# Antibody variants against a Nocardia ESAT-6-like protein

The starting design is an antibody Fv that lies across a largely helical surface of an ESAT-6-like protein from Nocardia.

Target sequence: MSTPEPAVSADLEQVKALGVTALGIANQCRDGLTALEADVREVLEGWTGNNSDAFSAGWDEFHQGAVEVWDALVELASKLGVTADTLRTTDQTSATGTSLNMT

Starting design: VH: QVQLVQSGAEVKKPGASVKVSCKASGYTFLAYDLHWVRQAPGQGLEWMGRIDPFSGSTKYAPRLQDRVTMTRDTSTSTVYMELSSLRSEDTAVYYCARPNSSTGLFYLSIVYWGQGTTVTVSS VL: DVVMTQSPLSLPVTLGQPASISCKSSQSLQFTKSSNELNWFQQRPGQSPRRLIYKGSTRDSGVPDRFSGSGSGTDFTLKISRVEAEDVGVYYCMQGLELPLTFGQGTRLEIK

A model of the two together, with the target as the first chain:
């Protein structure tokens, strides 16, 4: 006869694992983008004119978008890790009430 | 608030090794590389290497790669730099440092610095 | 390795006057037409370095607007429009294009 639902038994390890997965995705994107960046630099070397200017501007916009995606993935990983730590710390300490602000 | 807190000053003899720690807080430790930069007395800054705390992967300055080892402990959010076969010219302040974002790898820009650890190598 | 060369190495300046520091790299730091992988740091006496400028000309958050970076390719300049007492320290350029990261020798700015 199981209890209906344990109110405080969040699976902290599954929440942490999700955070680690998100960070792994971010790192894979970083690795791919680093390789692309090397190719873009090689293409731009020695290339001049209006088309080169347009390509450079497009790359700068793409790069900024990639940075924003990365920052979002890192933030997600942080929230999933902080949330898991907060839940475990609250369950363990019970008394002080203040979750660790590990910001 | 990002903080990088380093271990205390060390005095070593030539031929010994030193291991300096850098404890990170205020951010997601696994998400950012940590770099080590040293500064000899009255001299400029020299990059020593970096570690990716997610994978443990390292890259070292060619001048130092035979003598430097960087490791991390993910459970304590701490990075270590060990320099072996110490010489008097290794006397310096050693800094750990973090880039502003993971995109610093496209252009590597260091923003957050530890307080520095003075290592003195003397006979 | 990319060699970074600063000049002057010593820069005495009268309070309230402008200062200018040059940094030259042994190879182009230009990544795109608008992006150069050049950083400027300030190190006040007894402190860790602090980033002032990145990407050649972008001022970091909290850096006073009297600091400006310019240049591209291999030649870069840091300017302080009106030097203040708190600006005393050593200034370093650093290339961030490739590992190993390399720094200029530093420029010591002093109030004369």
């Amino acid at each position: 006869m199981s209890t209906p639902e344990p109110a405080v038994s969040a699976d902290l390890e599954q929440v942490k694992a999700l955070g680690v997965t998100a960070l792994g995705i971010a790192n894979q994107c970083r690795d791919g983008l680093t390789a692309l960046e090397a190719d873009v630099r090689e293409v731009l070397e020695g290339w001049t004119g209006n088309n080169s200017d347009a390509f450079s501007a497009g790359w700068d916009e793409f790069h900024q978008g990639a940075v924003e995606v990365w920052d979002a993935l890192v933030e997600l990983a942080s929230k999933l890790g902080v949330t898991a730590d907060t839940l475990r710390t609250t369950d363990q300490t019970s008394a002080t009430g203040t979750s660790l602000n590990m910001t | 608030q990002v903080q990088l807190v380093q271990s205390g000053a060390e005095v070593k003899k030539p031929g010994a090794s030193v291991k300096v720690s850098c404890k990170a807080s205020g951010y997601t430790f696994l998400a950012y590389d940590l770099h080590w930069v040293r500064q000899a007395p009255g001299q400029g800054l020299e990059w020593m290497g970096r570690i990716d705390p997610f994978s443990g992967s390292t890259k070292y300055a060619p001048r130092l790669q035979d003598r430097v080892t960087m490791t991390r402990d993910t459970s304590t959010s701490t990075v270590y730099m060990e320099l072996s076969s110490l010489r008097s010219e290794d006397t310096a302040v050693y800094y750990c440092a973090r880039p502003n974002s993971s995109t610093g790898l496209f252009y590597l820009s260091i923003v957050y610095w530890g307080q520095g650890t003075t290592v003195t190598v003397s006979s | 390795d990319v060699v970074m060369t600063q000049s002057p190495l010593s820069l005495p300046v009268t309070l309230g006057q402008p200062a200018s520091i040059s940094c030259k790299s042994s190879q182009s730091l230009q990544f795109t037409k608008s992006s150069n992988e050049l950083n400027w740091f300030q190190q006040r006496p007894g402190q860790s370095p602090r980033r002032l400028i990145y990407k050649g000309s972008t001022r970091d958050s909290g850096v006073p607007d009297r600091f400006s970076g310019s240049g591209s390719g291999t030649d870069f300049t840091l300017k302080i429009s009106r030097v203040e007492a708190e600006d005393v320290g050593v200034y370093y350029c650093m290339q961030g294009l490739e590992l190993p990261l390399t720094f200029g020798q530093g420029t010591r700015l002093e109030i004369k």

Residues are numbered sequentially along each chain. Heavy-chain D33 and D52 form salt bridges with target R30, heavy-chain F54 rests on target L23 and G24, and heavy-chain F106 sits among target L33, T34, E37 and W70. The light-chain CDR-L1 loop covers a neighboring patch that includes target R41, D53, W59 and D60.

Each round compares one replacement with the template, the best design so far. Every structure here, and every gain, loss or lack of change, is computed rather than measured.

## 1. Light-chain position 31

Replacing F with K at light-chain position 31 is predicted to diminish binding. In the template, this CDR-L1 ring lies against target E37, R41 and W59. The variant cannot be placed reliably, so the cause is an inference: lysine might pair with E37, but it gives up a broad nonpolar face and brings positive charge toward R41.

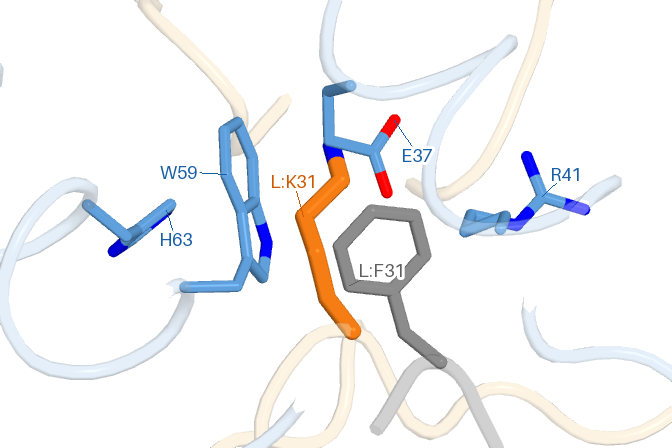
Light-chain F to K at position 31, with the old side chain in gray, the new one in orange, and target E37, R41, W59 and H63 in blue. Each close-up shows one of several predicted models, with close polar atoms joined by dashes; the text counts only contacts that most of the models share.

## 2. Heavy-chain position 28

With T to K at heavy-chain position 28, predicted binding is far weaker. The CDR-H1 threonine hydrogen-bonds to target S78. A long, charged lysine may fit poorly where a short hydroxyl-bearing side chain sits, but the variant's pose is uncertain, and the contacts do not explain the size of the drop.

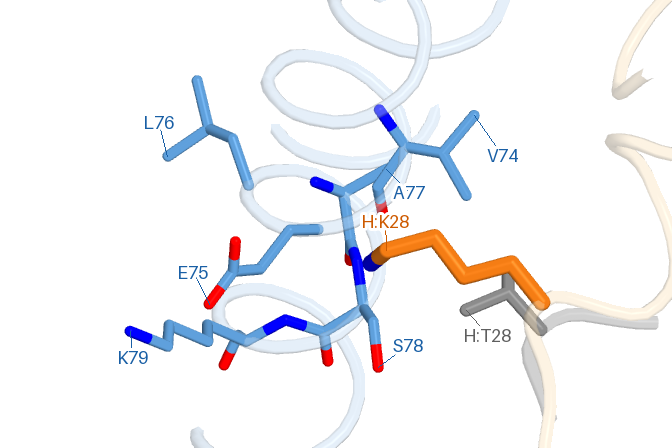
Heavy-chain T to K at position 28, overlaid on the template's pose near target V74, E75, S78 and K79.

## 3. Light-chain position 31

Computed binding goes down with F to N at light-chain position 31. Again, no dependable pose emerges. Since neutral asparagine also does worse, charge alone is unlikely to explain this position. Both replacements remove the ring that covers target E37, R41 and W59, which is the more plausible shared cause.

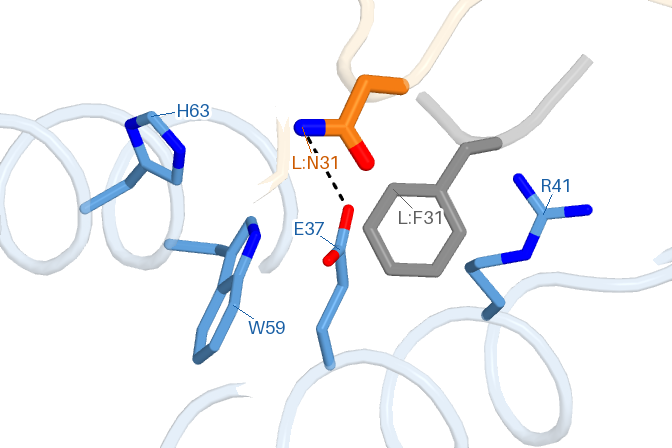
Light-chain F to N at position 31, beside target E37, R41, W59 and H63.

## 4. Light-chain position 34

S to H at light-chain position 34 leaves predicted binding about the same. The CDR-L1 serine hydrogen-bonds to target D60, whereas histidine finds no lasting partner. Elsewhere, heavy-chain F106 gains contact with target W59, and heavy-chain T28 loses its bond to target S78. Either the serine's bond matters little or the changes offset one another. The template keeps serine.

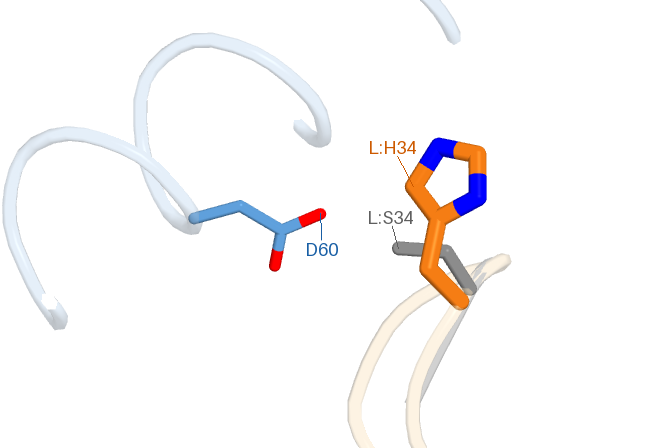
Light-chain S to H at position 34, beside target D60.

## 5. Heavy-chain position 54

The variant with F to M at heavy-chain position 54 is predicted to bind worse. The CDR-H2 phenylalanine covers target L23 and G24, where glycine's lack of a side chain lets a flat ring approach the helix. Flexible methionine may cover that surface less well, although its placement is too uncertain to tell.

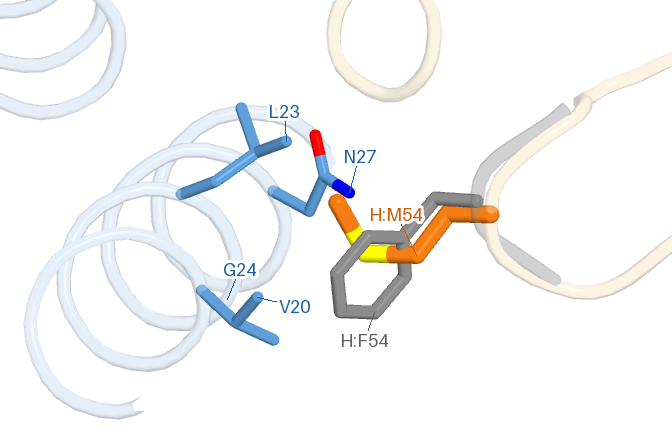
Heavy-chain F to M at position 54, overlaid on the template's pose near target V20, L23, G24 and N27.

## 6. Heavy-chain position 101

S to P at heavy-chain position 101 is predicted to boost binding. The CDR-H3 serine only grazes target D71, while proline sets its nonpolar ring against target W70.

The pose also moves. Heavy-chain Y32 now meets W70, heavy-chain L105 lies against target E37, and the backbone of heavy-chain F106 hydrogen-bonds to that glutamate. Heavy-chain T28 loses its bond to target S78, and heavy-chain D33 its salt bridge to target R30. Proline restricts the backbone, so the benefit may come from loop shape as well as direct packing. This variant becomes the template.

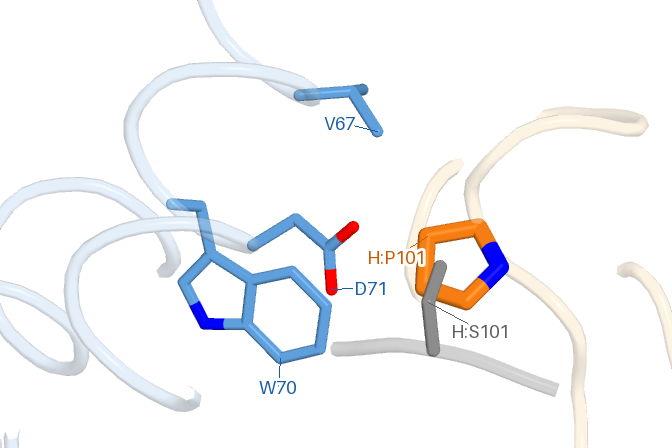
Heavy-chain S to P at position 101, with target V67, W70 and D71.

## 7. Light-chain position 98

Computed binding holds roughly steady with E to Q at light-chain position 98. The CDR-L3 salt bridge to target R41 becomes a hydrogen bond, and light-chain T32 gains contact with target S56. A neutral polar partner appears to serve R41 about as well as a charged one. Glutamate stays.

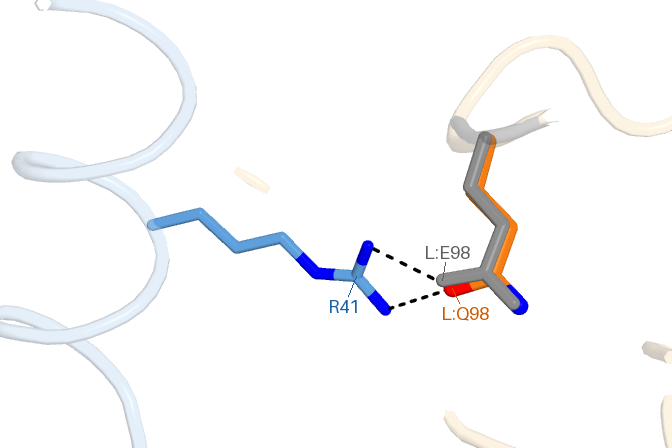
Light-chain E to Q at position 98, beside target R41.

## 8. Heavy-chain position 106

The modelled interaction gets weaker with F to P at heavy-chain position 106. In the template, this CDR-H3 ring touches target R30, L33, T34 and W70. Proline touches only target L33 and E37 and, lacking an amide hydrogen, cannot donate a backbone bond to E37. Target R30 gains a backbone bond from heavy-chain A31 and a salt bridge from heavy-chain D33, apparently too little to compensate.

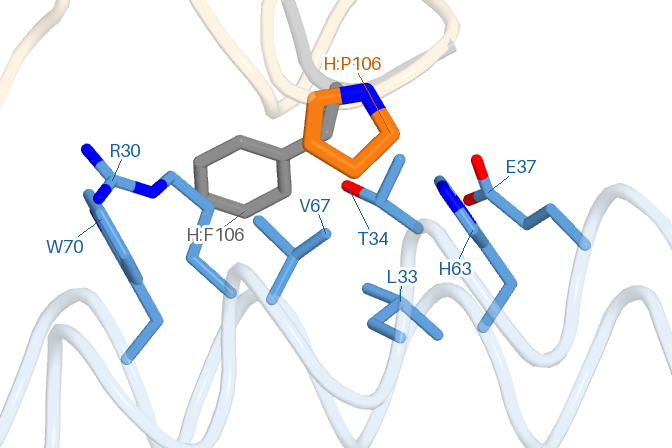
Heavy-chain F to P at position 106, among target R30, L33, T34, E37 and W70.

## 9. Heavy-chain position 54

With F to Y at heavy-chain position 54, predicted binding is stronger. In the current pose, both rings lie against target L23 and N27, so the contacts do not explain the gain. Tyrosine preserves the aromatic face, and its hydroxyl may suit the partly polar surroundings. Y54 joins P101 in the template.

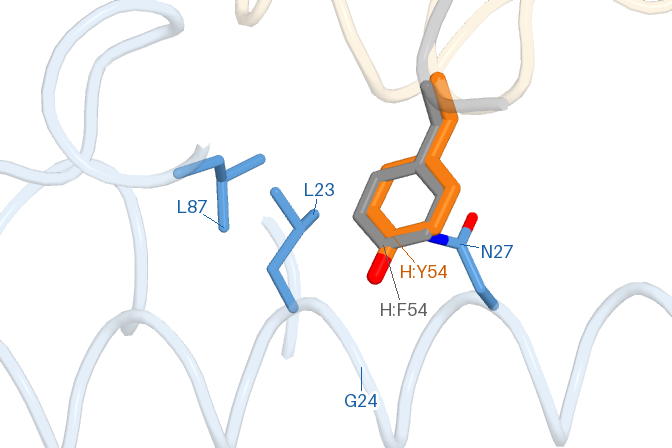
Heavy-chain F to Y at position 54, with target L23, G24, N27 and L87.

## 10. Heavy-chain position 106

F to R at heavy-chain position 106 is predicted to diminish binding. Arginine still reaches target R30 and W70, but loses target L33 and T34 and the backbone bond to E37. It also puts a positive charge beside R30, which probably repels it. Heavy-chain Y107 loses its hold on R30, while heavy-chain A31 gains contact with W70.

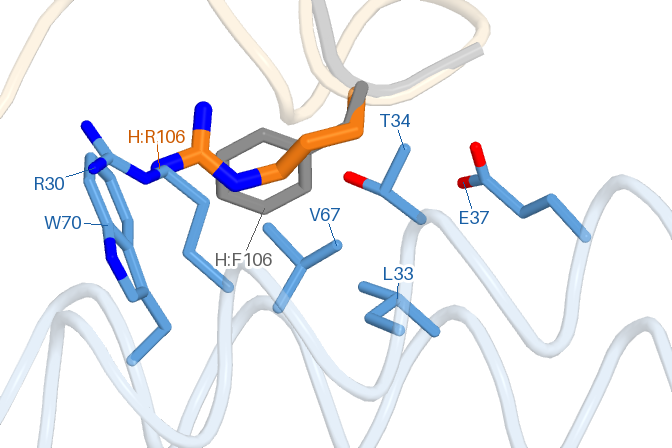
Heavy-chain F to R at position 106, among target R30, L33, T34, E37 and W70.

## 11. Heavy-chain position 52

The variant with D to N at heavy-chain position 52 is predicted to bind about as well as the template. This CDR-H2 residue trades its salt bridge with target R30 for packing against that arginine and a hydrogen bond to target N27. Heavy-chain F106 also picks up target V67. The negative charge seems replaceable, but asparagine is not carried forward.

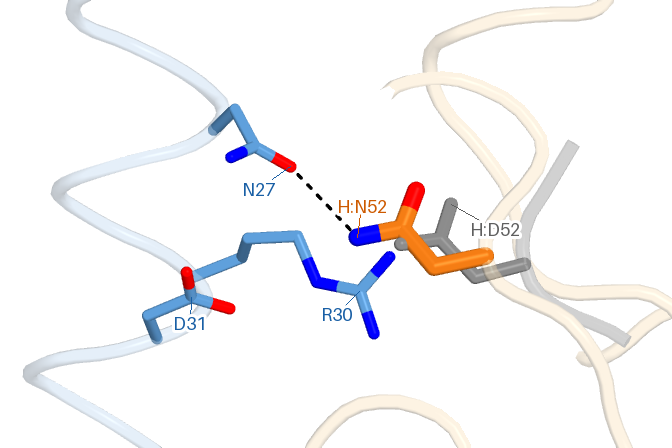
Heavy-chain D to N at position 52, with target N27, R30 and D31.

## 12. Heavy-chain position 106

Computed binding goes down with F to H at heavy-chain position 106. Histidine keeps contact with target R30 and W70, but not with target L33, T34 or E37. Heavy-chain A31 again reaches W70. Aromatic character alone seems insufficient, perhaps because this smaller, more polar ring fills the site poorly.

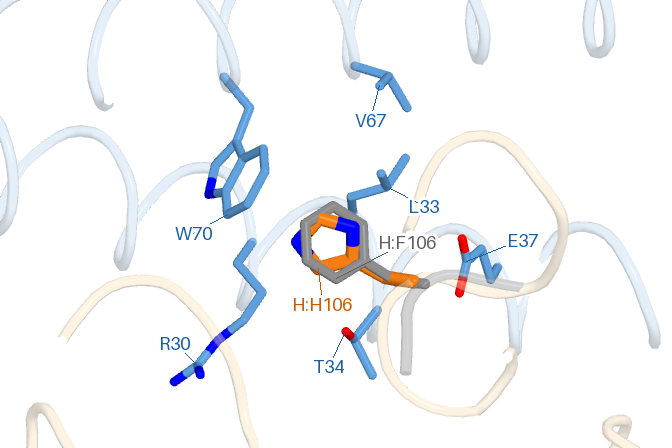
Heavy-chain F to H at position 106, among target R30, L33, T34, E37 and W70.

## 13. Heavy-chain position 106

After F to L at heavy-chain position 106, predicted binding is weaker. Leucine retains the backbone bond to target E37 and contact with target R30, yet no longer reaches L33, T34 or W70. Light-chain T32 gains contact with target S56. Since the backbone bond and nonpolar character both survive, phenylalanine's broad reach is probably what is missing.

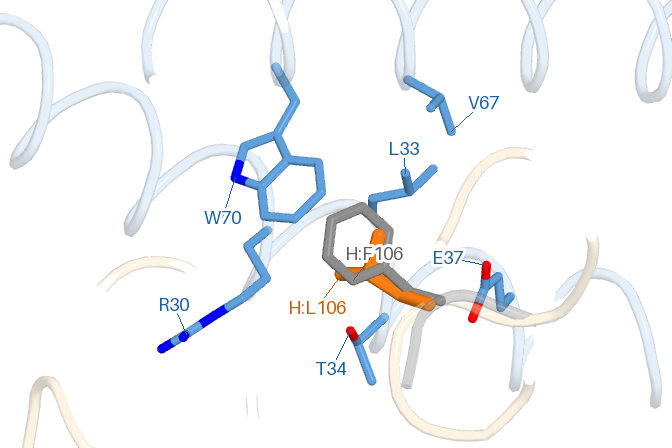
Heavy-chain F to L at position 106, among target R30, L33, T34, E37 and W70.

## 14. Heavy-chain position 54

The modelled interaction gets weaker with Y to H at heavy-chain position 54. Histidine stays against target N27 and adds a hydrogen bond to it, but loses target L23. Together with the methionine result, this suggests that a six-membered ring covering the leucine is worth more than an extra polar bond.

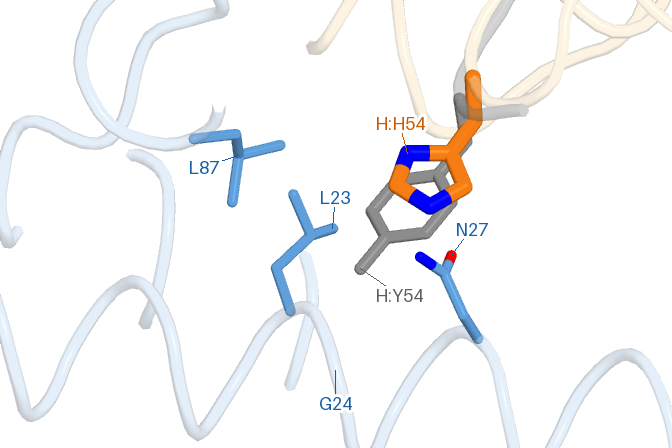
Heavy-chain Y to H at position 54, with target L23, G24, N27 and L87.

## 15. Heavy-chain position 107

Y to F at heavy-chain position 107 makes little difference to computed binding. Without its hydroxyl, this CDR-H3 ring loses a hydrogen bond to target R30 but stays against it, exchanging target T34 for W70. Heavy-chain F106 likewise exchanges T34 for target V67. The hydroxyl appears dispensable, though the template keeps tyrosine.

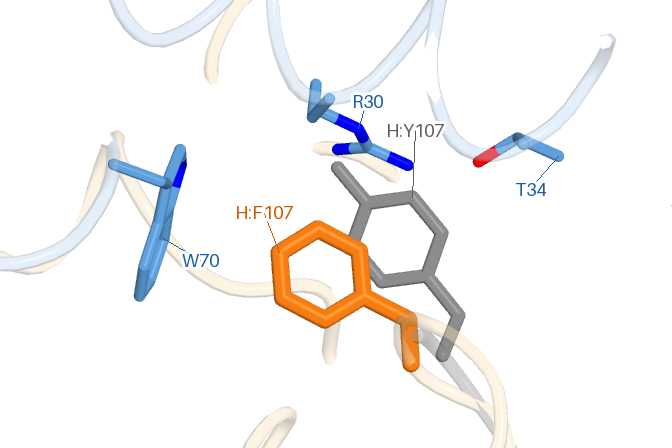
Heavy-chain Y to F at position 107, with target R30, T34 and W70.

## 16. Heavy-chain position 52

Computed binding goes up with D to Y at heavy-chain position 52. Tyrosine gives up the salt bridge to target R30, lies against both R30 and target N27, and hydrogen-bonds to N27. Asparagine makes a similar bond without a gain, so the ring's wider coverage is the likely advantage. It seems to outweigh two costs: heavy-chain R50 now sits near the like-charged R30, and heavy-chain Y107 loses its bond to R30. Y52 enters the template.

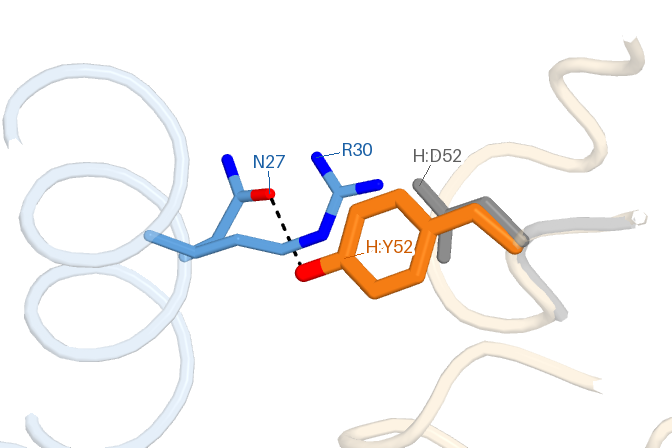
Heavy-chain D to Y at position 52, with target N27 and R30.

## 17. Heavy-chain position 52

The variant with Y to W at heavy-chain position 52 is predicted to bind worse. Tryptophan spreads over target N27, R30 and D31 but loses the hydrogen bond to N27, and heavy-chain L30 parts from target A84. This position appears to reward packing combined with a polar bond, and the bulkier ring may disturb the surrounding fit.

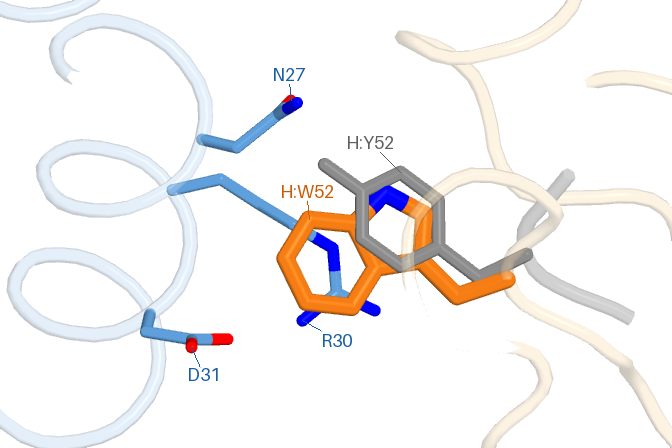
Heavy-chain Y to W at position 52, with target N27, R30 and D31.

## The best design and what the target favors

The best design in the series carries three heavy-chain replacements: S to P at position 101, F to Y at position 54 and D to Y at position 52. It is predicted to bind far better than the start, and its interface is modelled with confidence.

Final design: VH: QVQLVQSGAEVKKPGASVKVSCKASGYTFLAYDLHWVRQAPGQGLEWMGRIYPYSGSTKYAPRLQDRVTMTRDTSTSTVYMELSSLRSEDTAVYYCARPNPSTGLFYLSIVYWGQGTTVTVSS VL: DVVMTQSPLSLPVTLGQPASISCKSSQSLQFTKSSNELNWFQQRPGQSPRRLIYKGSTRDSGVPDRFSGSGSGTDFTLKISRVEAEDVGVYYCMQGLELPLTFGQGTRLEIK

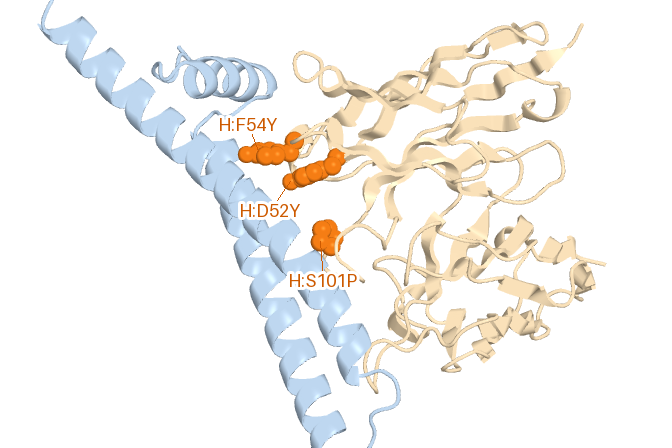
The whole final complex, with the target in pale blue, the binder in pale orange and the side chains that differ from the start as orange spheres.

The predictions favor well-fitted rings laid against this target's helices. In the heavy chain, that means proline at 101 against target W70, and phenylalanine at 106 spanning target R30, L33, T34 and W70 while its backbone bonds to E37. Tyrosine is favored at heavy-chain 54, over target L23 and N27, and at heavy-chain 52, where it covers R30 and bonds to N27. Light-chain 31 does best with phenylalanine against target E37, R41 and W59.

Some polar contacts look negotiable, since those of light-chain S34 and E98 and heavy-chain Y107 can each be altered with little predicted effect. The predictions disfavor giving up the six-membered rings at heavy-chain 54 and 106 or light-chain 31, especially for a side chain with less nonpolar surface. They also argue against arginine at heavy-chain 106 beside target R30, tryptophan in place of heavy-chain Y52 and, most strongly, lysine at heavy-chain 28.